Side-chain requirements for a minibinder against a folate-pathway pyrophosphokinase

A site where a helix meets the edge of a sheet poses a mixed chemical problem. Nonpolar side chains lie beside charged ones and exposed backbone groups, so a binder that covers the surface must also compensate for the water it strips from polar atoms. The target here is 2-amino-4-hydroxy-6-hydroxymethyldihydropteridine pyrophosphokinase from unclassified Elusimicrobiota, and the binder is a helical protein of 78 residues. All structures are predicted, and every outcome comes from comparing modelled interfaces rather than from measurement.

Target sequence: MVTVYIGLGSNLGNRKNNINNALENLARLPDTILLKTSSLYNSSAIGPAQRDYINCVARITTSQPPQKLLDNLHEIERRMGRKKNRRWGPRLIDLDIIFYGRRIISGGNLAVPHREAARRRFVIEPMSEIAPGFVHPVIRKTMRTLRNNLRLTAKGQKVTIIPWKK

Starting design: DKAEEKVRRLYKKIERIIKKEFKKAGDHRVKLITLRGFEEKLKRIMSQGNLPPETYKELKKLYMLLLRYIKLIKREDN

The starting design, the first incumbent, approaches mainly through helix 2. Its R29 hydrogen-bonds to target T37 and rests on W164, while its V30 lies against T37. Binder I33 meets target L23, E24 and L34, and binder E40 meets target R28. Binder T34 and K41 hydrogen-bond to the target backbone. The target has its own I33, covered by binder F38 and by K13 of helix 1, where K6 also forms a salt bridge with target D31.

Trial 1 combines K6N, I33F, T34I and D77Q, and ranks far lower than the incumbent. No reliable bound arrangement emerges. The changes remove the charge paired with target D31, enlarge a nonpolar contact and delete the hydroxyl that probably bonds to the backbone of target L34, but their effects cannot be separated.

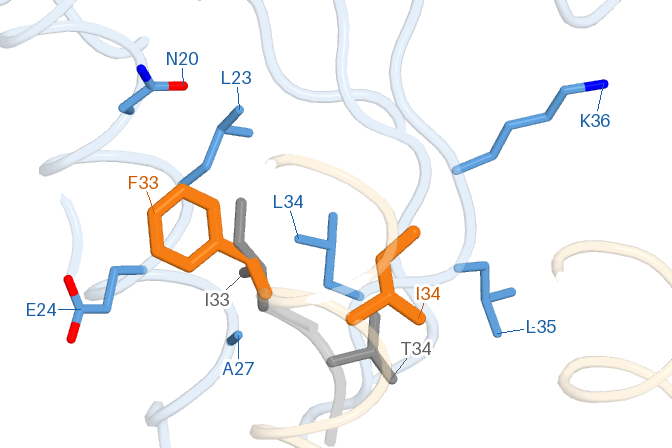
I33F and T34I beside target L23, E24 and L34, with old side chains gray, new ones orange and target residues blue. These views use one predicted model apiece and draw its polar contacts as dashes; some don't hold up in repeat predictions, and the text doesn't count them.

In trial 2, R29K alone underperforms severely in silico. Arginine reaches both target T37 and W164, whereas the lysine variant cannot be placed with confidence. Since the charge is conserved, the flat, hydrogen-bonding guanidinium group is probably what matters.

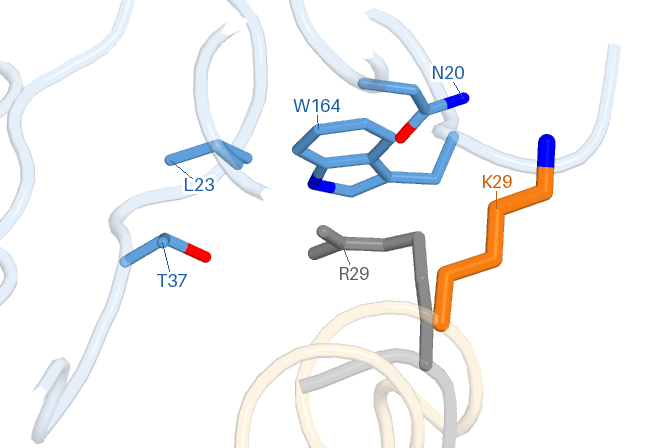
R29K with target N20, L23, T37 and W164.

Trial 3, I33T, is expected to hurt greatly. The contact with target L23, E24 and L34 gives way to an uncertain complex, suggesting that threonine is too small or too polar for this leucine-lined patch.

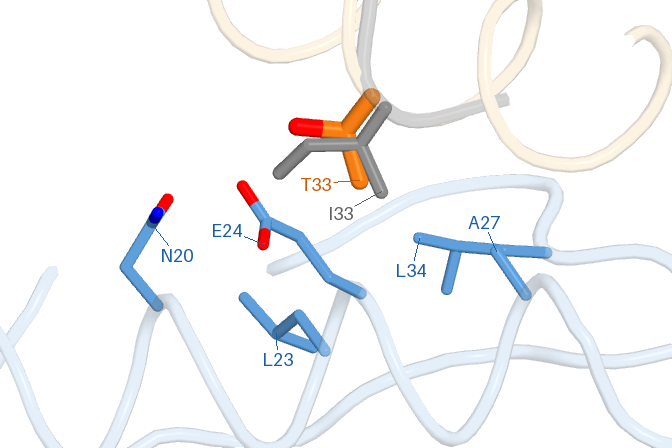
I33T, laid onto the earlier design's pose, near target L23, E24 and L34.

With R29A, I33T, G37V and K41T, trial 4 ranks far lower. Again the binder finds no convincing position. I33T could suffice to explain this, so little is learned about the others, including the enlargement of binder G37 beside target A27 and R28.

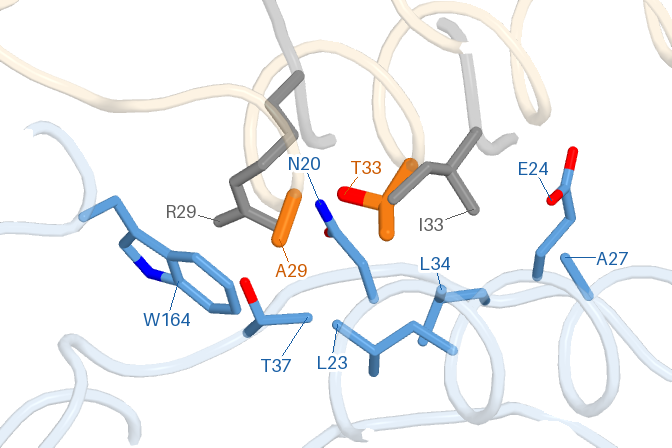
I33T and R29A with target L23, L34, T37 and W164.

D77N, in trial 5, leaves the ranking about level. The aspartate, on binder helix 3, only grazes target K165, and asparagine keeps no lasting contact, so the acidic charge appears dispensable.

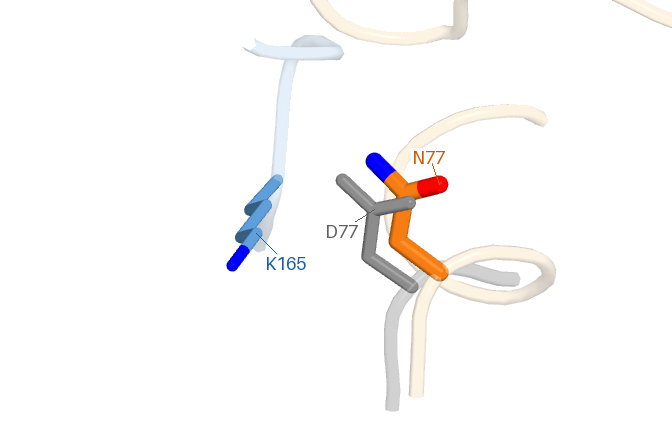
D77N beside target K165.

Trial 6 introduces I17S and underperforms by a wide margin in silico. This helix 1 isoleucine only brushes target I33, yet the serine variant has no dependable placement. Such slight contact hardly explains the loss; I17 may also brace the binder's helices against one another.

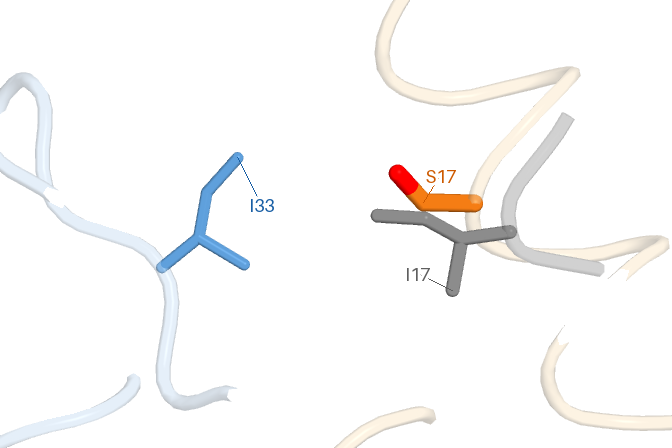
I17S, superimposed on the earlier design's pose, with target I33.

Trial 7, D77T, ranks alongside the incumbent. Threonine gives up the marginal contact with target K165, as asparagine does, without evident cost.

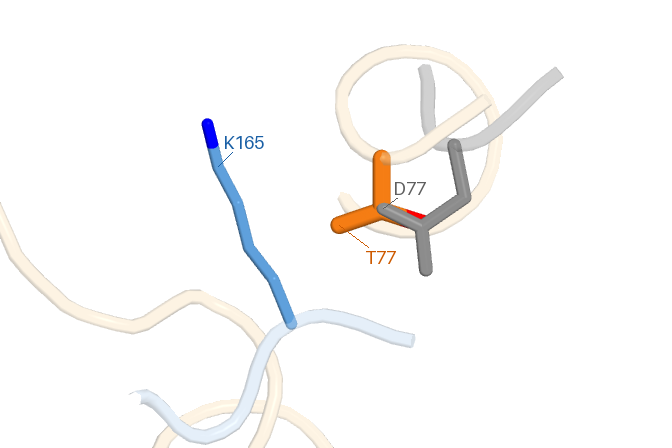
D77T beside target K165.

Together, K6A, K13R, R36K and E40D are expected to make little difference in trial 8. Alanine loses the salt bridge to target D31, while R13 keeps target I33 and adds M1. D40 still rests on target R28, and binder position 36 stays out of contact. Either each change is minor or their effects cancel.

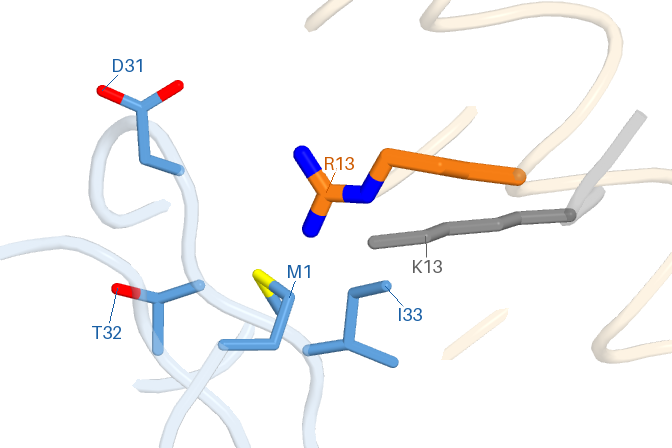
K13R with target M1, D31, T32 and I33.

Trial 9 makes the change D77R and ranks about the same. Arginine finds no steady partner, and tolerance of a reversed charge suggests that target K165 contributes little. The starting design remains the incumbent.

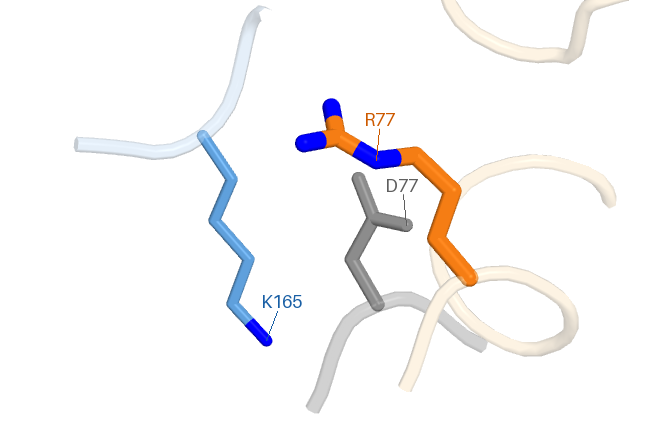
D77R beside target K165.

Trial 10 combines K13N, K20E, A25S and K41Q, and outperforms the incumbent in silico. Whereas K41 bonds to the backbone of target A27 and T32, Q41 bonds to that of A27 and L29 and lies against R28. An amide can both donate and accept hydrogen bonds, which plausibly suits this junction of helix and loop. N13 still covers target I33, binder positions 20 and 25 make no steady contact, and binder R9 gains a salt bridge with target D31. This trial cannot apportion the credit, and all four changes are carried forward.

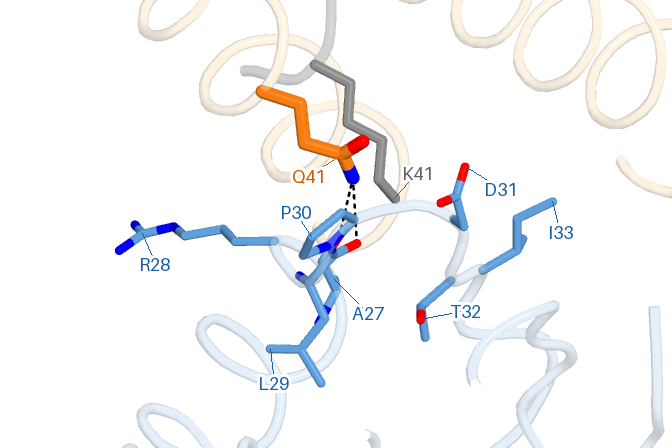
K41Q with target A27, R28, L29 and T32.

In trial 11, E40G ranks far higher and is carried into the new incumbent. Glutamate rests against target R28, which glycine scarcely reaches, but binder Q41 now also packs against target L29. Removing the side chain may let helix 2 settle more closely, something the shortening to aspartate in trial 8 may not allow. An acid beside an arginine is thus not automatically an asset.

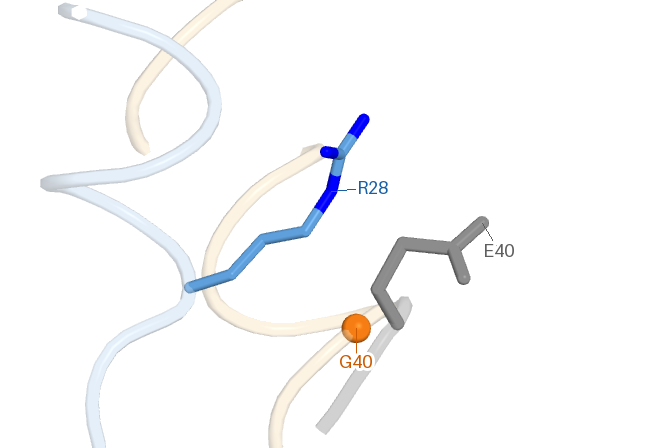
E40G beside target R28.

Trial 12, the reversion Q41K, ranks lower. In the incumbent, glutamine bonds to the backbone of target A27, L29 and T32 and lies against R28 and L29. Lysine loses both interactions with L29 and keeps the rest. This single change isolates a preference for glutamine, probably owing to its fit against the loop.

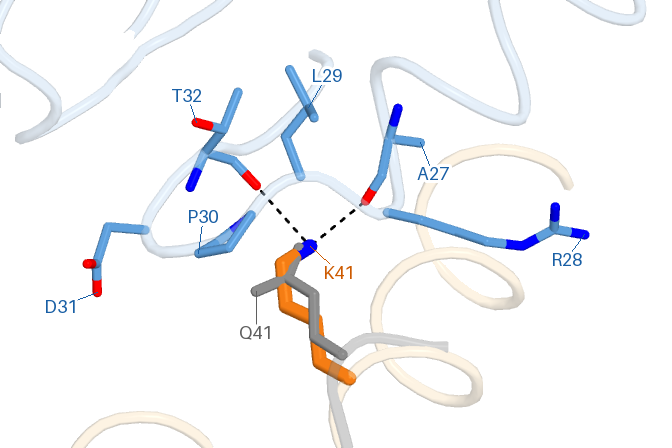
Q41K with target A27, R28, L29 and T32.

The set T34M, G37Y, F38W and R44F, in trial 13, is expected to hurt badly. The bound geometry becomes uncertain. Bulky groups along helix 2 may crowd target A27, R28 and I33, and methionine lacks a hydroxyl for the backbone of target L34, but no single change can be blamed.

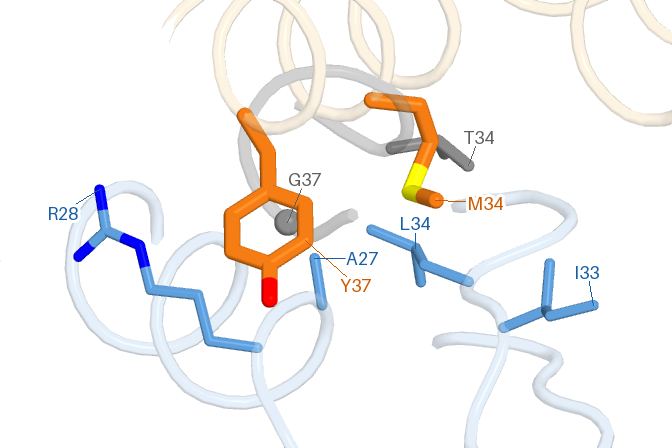
T34M and G37Y with target A27, R28, I33 and L34.

Trial 14 brings E21I, R44A, S47A and E58T, with no appreciable shift in rank. Binder E21 loses a glancing contact with target L35, as does R44 with target R28 and P30. The other positions have no steady partner before or after, so all four seem peripheral. None is retained.

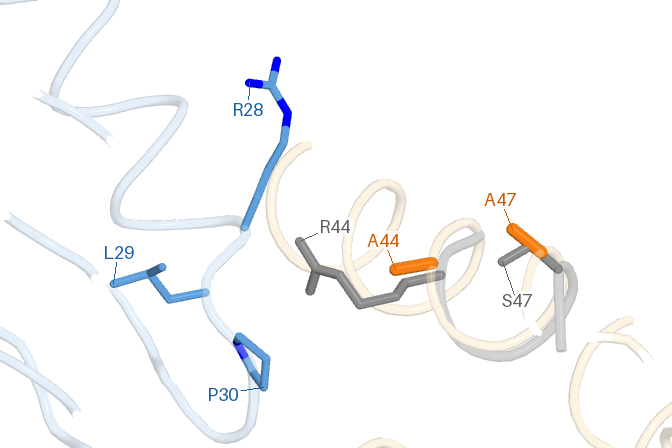
R44A and S47A near target R28, L29 and P30.

K24I, in trial 15, is expected neither to help nor to hurt, and is not kept. Neither side chain engages the target from this binder loop.

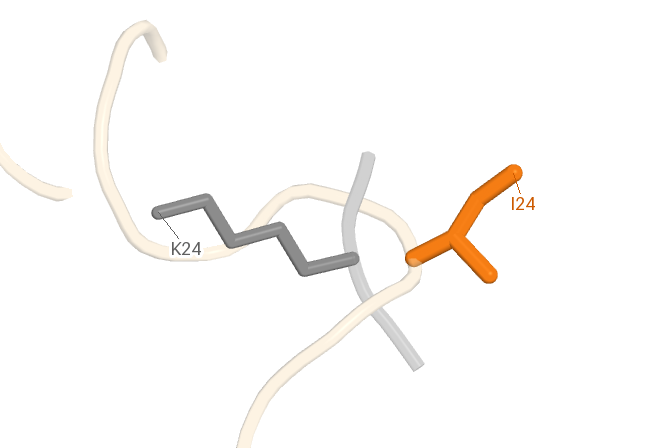
K24I, with no target residue near enough to be drawn.

Trial 16, comprising N13R, R29K, F38V and R44A, strongly underperforms in silico. R13 adds contact with target M1 and a salt bridge to D31. However, K29, though still on target W164, moves its hydrogen bond from T37 to N20, and V38 leaves target I33, merely skimming A27. Since R13 and A44 both occur in earlier neutral variants, R29K and F38V are the likelier causes.

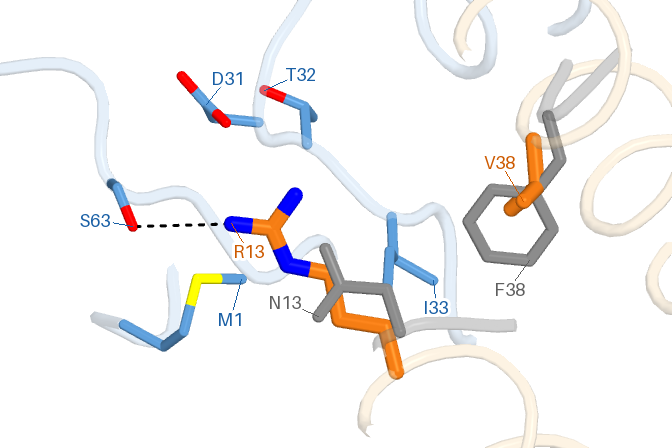
N13R and F38V with target M1, D31, T32 and I33.

Trial 17 joins R16K, I17L, R29E and F38V, and ranks far lower. E29 loses target T37 and W164, L17 and V38 only graze target I33, and K16 drops faint contacts with target I33 and T61. Elsewhere, binder R9, V30 and Q41 lose, respectively, the salt bridge to target D31 and the packing against L34 and L29. The whole interface appears to loosen, though the responsible change is not isolated.

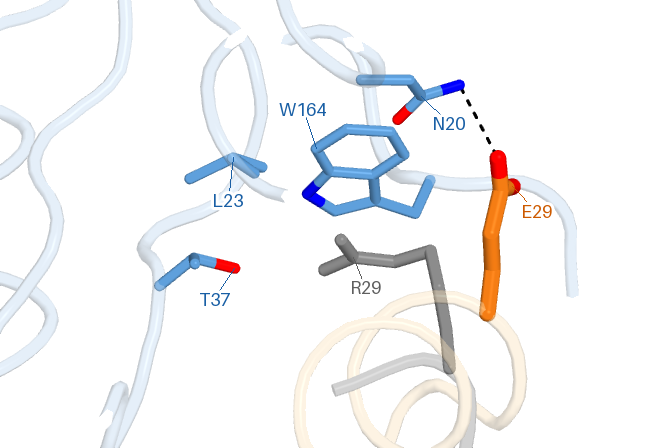
R29E with target N20, L23, T37 and W164.

The best design is that of trial 11, carrying K13N, K20E, A25S, E40G and K41Q. It ranks far higher than the start, and its interface is predicted with confidence.

Final design: DKAEEKVRRLYKNIERIIKEEFKKSGDHRVKLITLRGFEGQLKRIMSQGNLPPETYKELKKLYMLLLRYIKLIKREDN

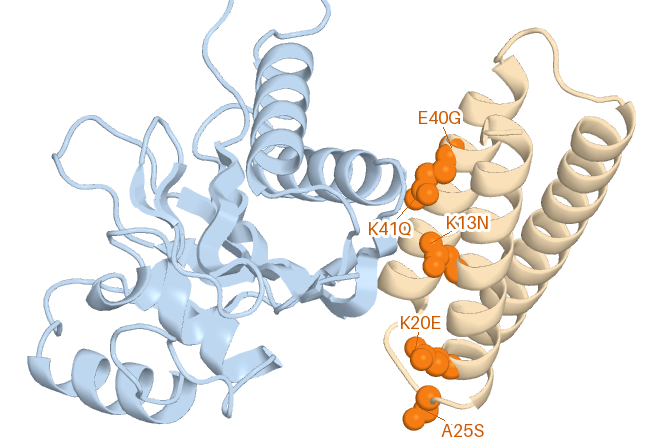
The final complex, with the target pale blue, the binder pale orange and side chains that differ from the start as orange spheres.

The predictions favor an interface carried by binder helix 2, with arginine at 29 for target T37 and W164, isoleucine at 33 for the patch around target L23 and L34, glycine at 40 opposite target R28, and glutamine at 41 for the backbone of target A27, L29 and T32. Isoleucine at 17, on helix 1, is strongly preferred to serine. Binder V30, the backbone-bonding T34, the small G37, the aromatic F38 over target I33 and R9 beside target D31 complete the modelled site, although none is tested alone. Binder positions 24 and 77 tolerate the changes tried, as 21, 44, 47 and 58 do in combination. The predictions disfavor replacing R29, even with lysine, placing small polar residues at 17 or 33, and, less certainly, shrinking F38 or loading the contact face of helix 2 with bulky side chains.